Client: The target is sarcosine oxidase from Maritalea, possibly just one domain of it.

Target sequence: MSSDATNSTLEMDQGVTIGQSLDHPGQSFTVELMGEKSRFSLRLRESNVAAFAKATGLALPTKINSAYRDDDALIMCLAPDEWLIIAAPETGAPLQEKCKRHTASPFSLVDVSHRNVAFHIGGEGAAQLINVGCPLDVDLAAFPVGKCTRTIFERAEIVLFRETETIFHIEIWRSFAPYFLSVLSNGGQAQ

Starting binder sequence: MPKLTEEEKKQLKALQDAVQKLITALEKLVAASPGNYELQARLEAMERAAERINREIFDIRFDFS

A model of the two together, with the target as the first chain:
Amino acid sequence: MSSDATNSTLEMDQGVTIGQSLDHPGQSFTVELMGEKSRFSLRLRESNVAAFAKATGLALPTKINSAYRDDDALIMCLAPDEWLIIAAPETGAPLQEKCKRHTASPFSLVDVSHRNVAFHIGGEGAAQLINVGCPLDVDLAAFPVGKCTRTIFERAEIVLFRETETIFHIEIWRSFAPYFLSVLSNGGQAQ
Amino acid sequence: MPKLTEEEKKQLKALQDAVQKLITALEKLVAASPGNYELQARLEAMERAAERINREIFDIRFDFS
């Protein structure tokens, strides 16, 4: 154990953790490590988006920091020519095959499934907990449902997406996941 | 402005495919190495460099098409 014997740390293998904000007692949060996903980084120039989307059936949002979300997939536009696609593990291979059949224009599709893990952080204390390491204003008015962005969490790069009014989805490189949880413990403690 | 020949297009696509496979392989090795933080850091530096190469190949394929 580290030097803090009273620390109720957030752990990688706890499933759903319920905790309370250290700065605002009574505001609770949940932290959940999500199961494995298929993940693809797609690069495609703006001029080719309509044809690619038609050929593949992908709903590619074109407004930066917007997302398409349904039960099967989350597709986040992170830059004018960049999307992060997250899908259930069984749907990744069919998606990749659809994209590979499109030969009319250049694109890049990289399988990044193993690079990231995802956390869901929810509840009344969620925004404040995220702000322990993330400098953005993530309150609902500034970061509404469906907004996504690439940002930082202390020394780690993350992608932040608001799933619902109360739940954030956070993508982070797998190797930084223990660090992420360690930093979160500075703003909240597990119950 | 010179466009890519058909052979150049073929070789650039093959090169991009190879770099994409390298990226995924590095990610899999990081995932298979829990707790080996020094190895993970070195592999991730390699992955970030490969991502820059992949982006450059993609840009060339588009800009010279």

Consultant: However plausible they seem, all structures and binding effects here are computed, not measured.

Client: Does p.Lys28Asn + p.Arg55Met make this a better binder?

Consultant: No, a worse one, by prediction. Lys28, on the binder's first helix, rests against target His114, and the shorter asparagine loses that contact. On the second helix, Met55 still lies against target Arg43 but cannot keep arginine's salt bridge to target Asp81. Either loss could matter, and the starting design remains the current lead.

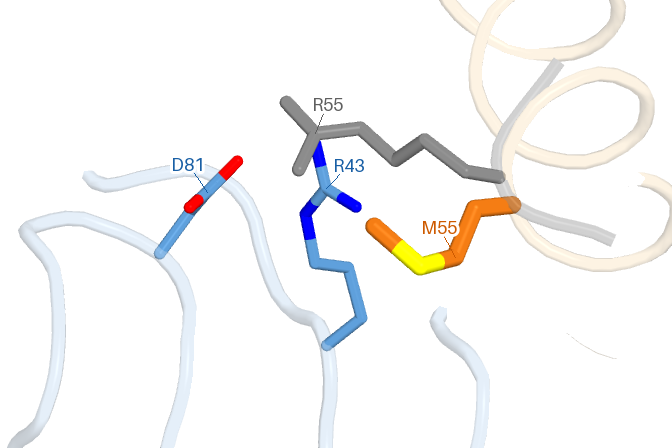
Close-up of p.Arg55Met with target Arg43 and Asp81, showing the old side chain in gray, the new in orange and target residues in blue. Dashes in these pictures mark polar contacts in a single prediction; a bond that most other predictions lack is treated as absent in the text.

Client: Is binding better after p.Arg48Gln + p.Phe62Tyr, or not?

Consultant: Not. It's predicted to be far worse. Gln48, on the second helix, stays against target Trp173 but gives up the salt bridge to target Glu157. Tyr62 keeps phenylalanine's contact with target Arg45 and adds a hydrogen bond to target Ser47, while binder Arg61 leaves target Pro106. These changes don't clearly explain so large a drop.

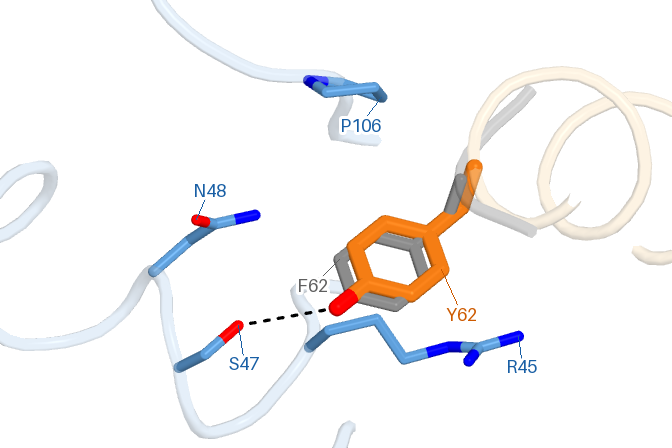
Close-up of p.Phe62Tyr with target Arg45, Ser47, Asn48 and Pro106.

Client: I'd value your view: does p.Lys28Asn + p.Asn54Leu make the binder stick better?

Consultant: No, it makes predicted binding worse. Position 28 again loses target His114. Leu54, on the second helix, trades asparagine's hydrogen bond to target Ser108 for a nonpolar contact with target Val110. Binder Gln20 also loses its bond to Ser108, so that serine may be left short of polar partners.

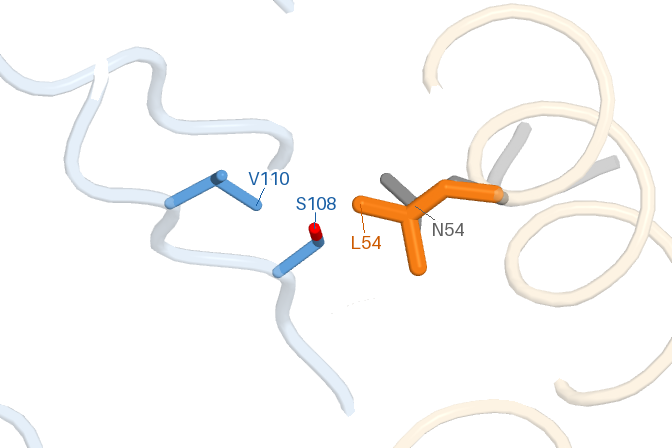
Close-up of p.Asn54Leu with target Ser108 and Val110.

Client: Does p.Gln20Phe + p.Ala31Gln make a better binder?

Consultant: No, a far worse one in the predictions, which cannot place it reliably on the target. In the current lead, Gln20 hydrogen-bonds to Ser108 and leans on Val110, both in a target strand, while Ala31 only grazes target His114 and Arg174. Phenylalanine cannot make that bond, and either larger side chain might crowd the first helix's docking site.

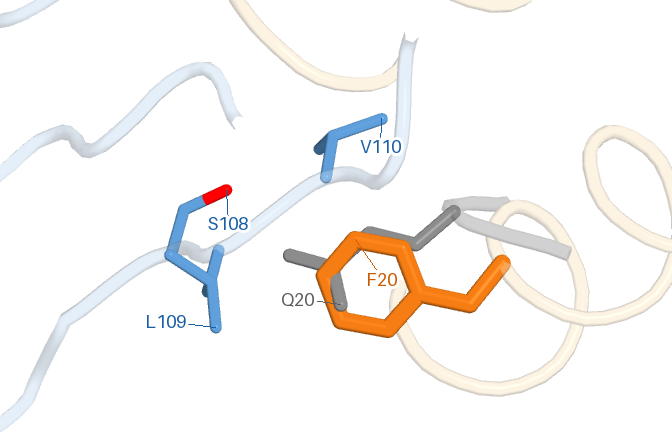
Close-up of p.Gln20Phe with target Ser108, Leu109 and Val110.

Client: Is binding better after p.Lys28Arg + p.Arg48Asn?

Consultant: Not better; it's predicted to be about unchanged, so the current lead stays. Arg28, long and positive like lysine, preserves the contact with target His114. Asn48 loses the salt bridge to target Glu157 and only brushes target Trp173. Unless Arg28 compensates, that bridge seems dispensable, which casts suspicion on Tyr62 in the earlier Gln48 mutant.

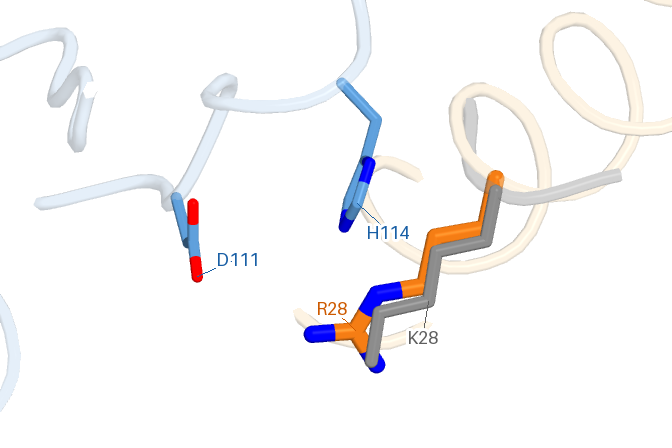
Close-up of p.Lys28Arg with target Asp111 and His114.

Client: Would you say p.Arg55Met + p.Phe58Tyr helps the binder stick?

Consultant: No, it weakens predicted binding. Met55 again forfeits the bridge to target Asp81. Phe58, on the second helix, nestles among target Arg43, Leu44, Arg45, Pro106 and Phe107. Tyrosine hydrogen-bonds to the Arg45 backbone and reaches Ser108, but leaves Arg43 and Leu44. The lost bridge is a recurring suspect, though the shifted ring could contribute.

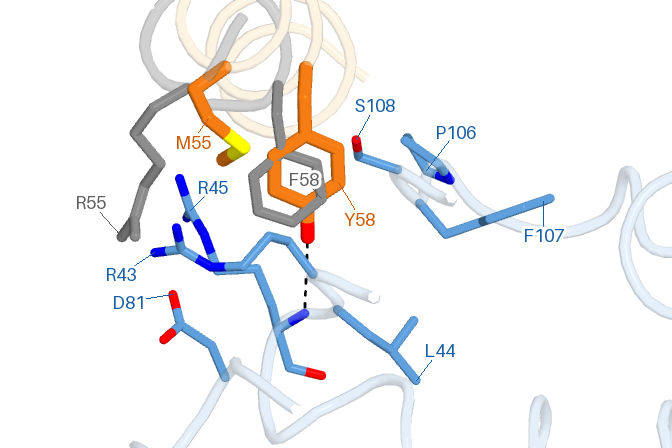
Close-up of p.Phe58Tyr + p.Arg55Met with target Arg43, Leu44, Arg45, Asp81, Pro106, Phe107 and Ser108.

Client: Does p.Glu47Tyr + p.Arg55His make this a better binder?

Consultant: No, a worse one, as modelled. Tyr47, on the second helix, keeps glutamate's contact with target Trp173 and adds target Arg115, which binder Glu27 no longer lies against. His55 still touches target Arg43 but, shorter and mostly uncharged, makes no bridge to target Asp81. That again suggests arginine's reach and charge matter here.

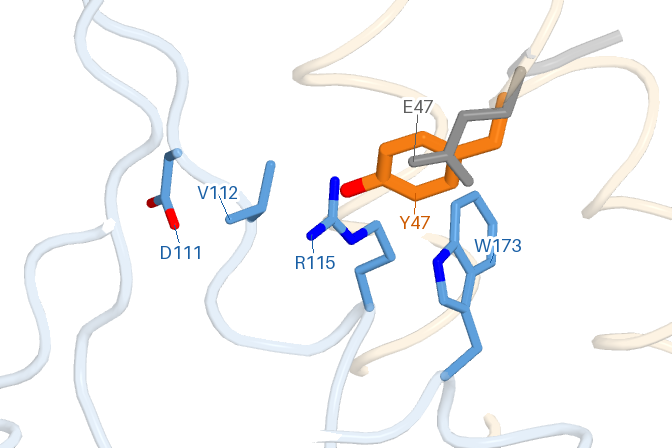
Close-up of p.Glu47Tyr with target Asp111, Val112, Arg115 and Trp173.

Client: Is binding better after p.Arg48Trp + p.Asp59Asn, or not?

Consultant: Not. It's expected to be far worse. Trp48 lies against target Trp173, without the bridge to target Glu157. Late in the second helix, Asn59 reduces aspartate's salt bridge with target Arg45 to a hydrogen bond. Since an earlier mutant tolerates losing the Glu157 bridge, I suspect the missing negative charge or tryptophan's bulk.

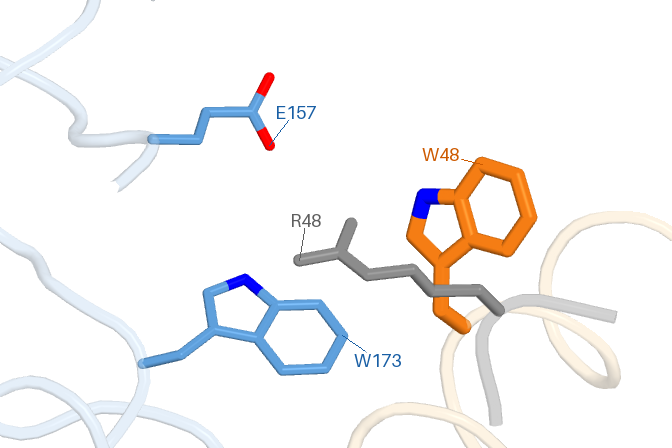
Close-up of p.Arg48Trp with target Glu157 and Trp173.

Client: In your view, does p.Glu44Tyr + p.Phe62Ser improve the binder's hold?

Consultant: No, it makes computed binding worse. Tyr44, on the second helix, keeps target Trp173 and gains Phe176, but loses glutamate's hydrogen bond to target Ser175. Ser62 still meets target Arg45, though it offers much less surface than a ring. Either sacrifice could be responsible.

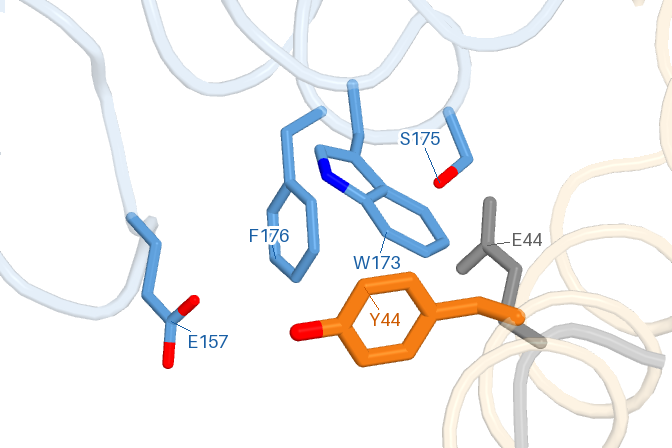
Close-up of p.Glu44Tyr with target Glu157, Trp173, Ser175 and Phe176.

Client: Does p.Glu27His + p.Asn54Trp give a better binder?

Consultant: No, a far worse one by prediction, with no trustworthy bound arrangement. In the current lead, Glu27 on the first helix lies against target Val112, His114 and Arg115, and Asn54 bonds to target Ser108. Tryptophan may be too large beside that strand, but histidine's share cannot be separated out.

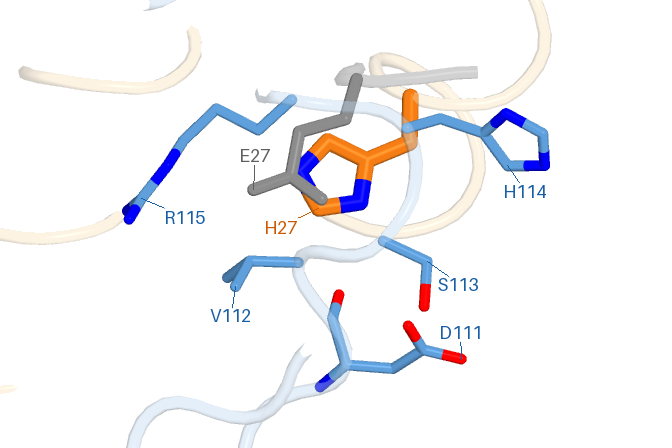
Close-up of p.Glu27His with target Asp111, Val112, Ser113, His114 and Arg115.

Client: Is binding better after p.Gln20Asn + p.Glu27Tyr?

Consultant: Better, yes, as predicted, and this mutant becomes the current lead. The shorter Asn20 retains the hydrogen bond to target Ser108 and the contact with Val110. Tyr27 meets target Val112, His114 and Arg115 as glutamate does, but its ring plausibly covers them better and removes a negative charge near target Asp111. Binder Arg61 also gains a hydrogen bond to the backbone of target Phe107. The substitutions share the credit.

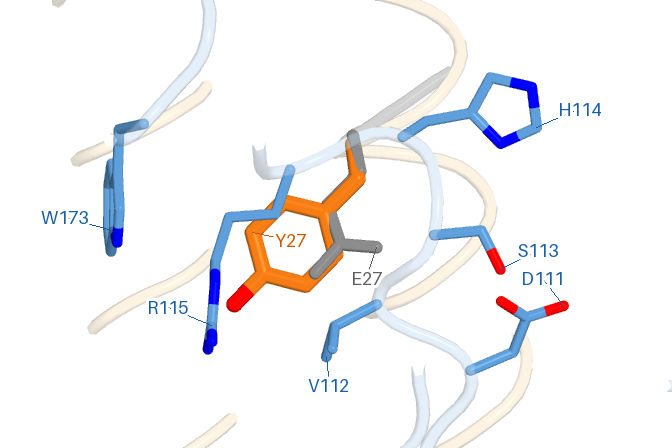
Close-up of p.Glu27Tyr with target Asp111, Val112, Ser113, His114, Arg115 and Trp173.

Client: What is your view of adding p.Glu47Thr + p.Arg48Phe: does the binder stick better?

Consultant: Yes, it improves predicted binding, and both substitutions join the current lead. With Asn20 and Tyr27 in place, Arg48 has no lasting partner, whereas Phe48 settles against target Trp173. Thr47, like the glutamate it replaces, only skims that tryptophan, and binder Tyr27 now reaches it too. Aromatic rings gathering around Trp173 could explain the gain, though threonine may help.

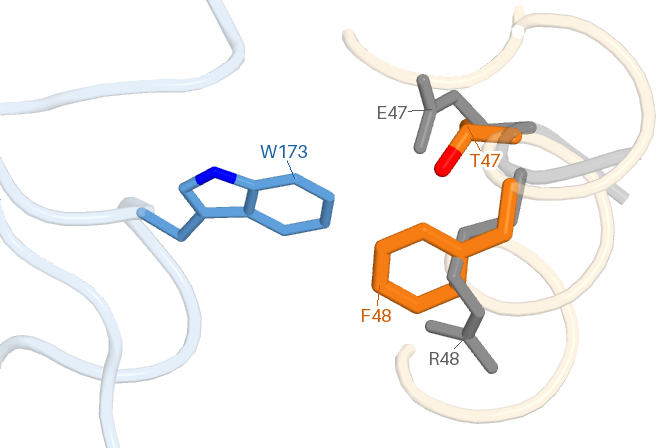
Close-up of p.Arg48Phe + p.Glu47Thr with target Trp173.

Client: Does p.Asn54Ser + p.Phe64Tyr make this a better binder?

Consultant: Yes, it does in the predictions, so both are carried forward. Ser54 gives up the hydrogen bond to target Ser108 and hardly meets it, while binder Gln16 now rests against that serine. Position 64, near the binder's end, makes no lasting target contact with either ring. A smaller residue at 54 may let the helices seat better, but the contacts don't settle it.

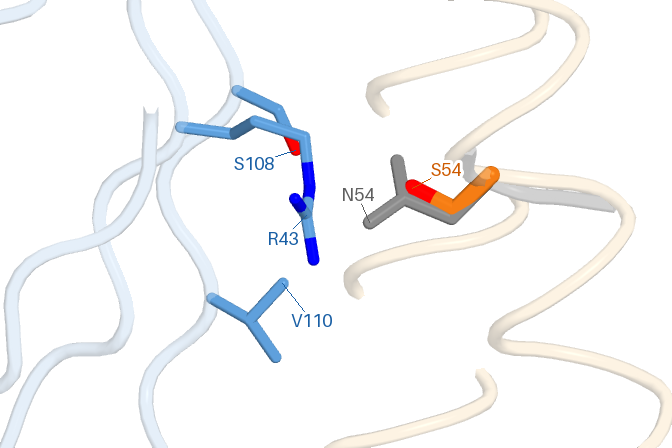
Close-up of p.Asn54Ser with target Arg43, Ser108 and Val110.

Client: Is binding better after p.Phe48Leu + p.Phe58Leu, or not?

Consultant: Not better; predicted binding is roughly unchanged, and the current lead keeps both phenylalanines. Leu48 lets go of target Trp173. Leu58 holds target Arg43, Pro106 and Phe107 but loses Leu44, Arg45 and Ser108. Apparently a smaller hydrophobic side chain suffices at 58, and the ring at 48 is not essential.

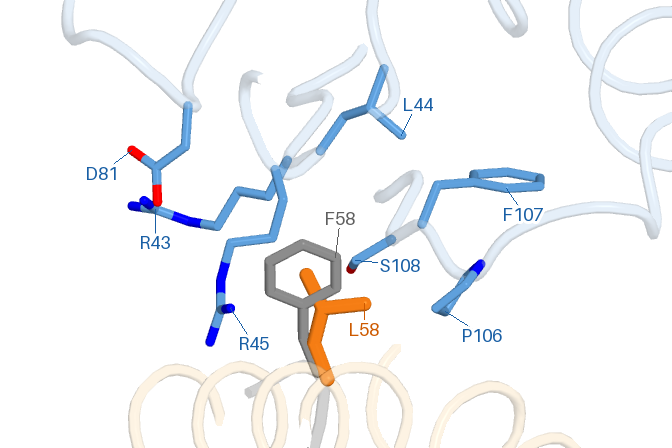
Close-up of p.Phe58Leu with target Arg43, Leu44, Arg45, Asp81, Pro106, Phe107 and Ser108.

Client: Would you expect p.Asn20Leu + p.Arg55Asp to make the binder stick better?

Consultant: No, it makes predicted binding far worse. Leu20 keeps target Val110 but loses asparagine's hydrogen bonds to target Ser108 and the Leu109 backbone, and binder Ile23 and Thr24 loosen their hold on that strand. Asp55 turns repulsion from target Arg43 into a salt bridge, yet abandons target Asp81. Both losses echo earlier mutants, so neither takes sole blame.

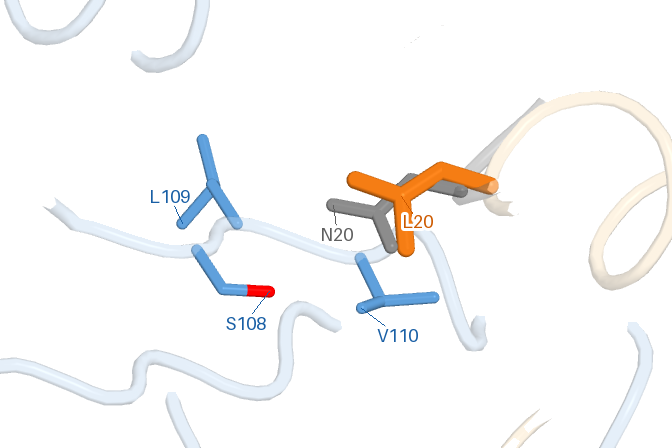
Close-up of p.Asn20Leu with target Ser108, Leu109 and Val110.

Client: Which design comes out best overall?

Consultant: The one carrying p.Gln20Asn + p.Glu27Tyr + p.Glu47Thr + p.Arg48Phe + p.Asn54Ser + p.Phe64Tyr. It is predicted to bind far better than the starting design, with a confidently modelled interface.

Final sequence: MPKLTEEEKKQLKALQDAVNKLITALYKLVAASPGNYELQARLEAMTFAAERISREIFDIRFDYS

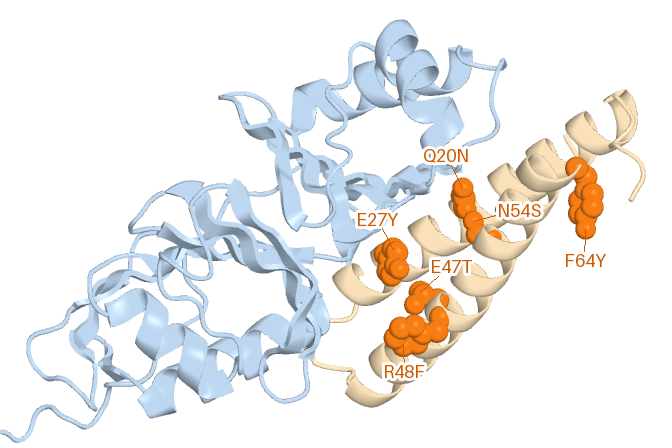
The whole final complex, with the target in pale blue, the binder in pale orange and side chains that differ from the start as orange spheres.

Client: So what does this target want from a binder?

Consultant: The substitutions all come in pairs, so these preferences are inferences. On the binder's first helix, the predictions favor a small amide at 20 to hydrogen-bond with target Ser108 and Leu109, with Ile23 and Thr24 continuing along that strand. They favor tyrosine at 27, spanning target Val112, His114, Arg115 and Trp173, and lysine or arginine at 28 against His114.

On the second helix, they favor Glu44 bonding to target Ser175, a small residue at 54, and a hydrophobic one at 58 against target Pro106 and Phe107. Phenylalanine at 48 suits target Trp173 but seems optional. Target Asp81 appears to want binder Arg55, despite the positive charges nearby, while target Arg45 is served by binder Asp59, Phe62 and Asp63.

The predictions argue against nonpolar residues at 20, bulk at 54, asparagine at 28, neutralizing Asp59, and replacing Glu44, Arg55 or Phe62.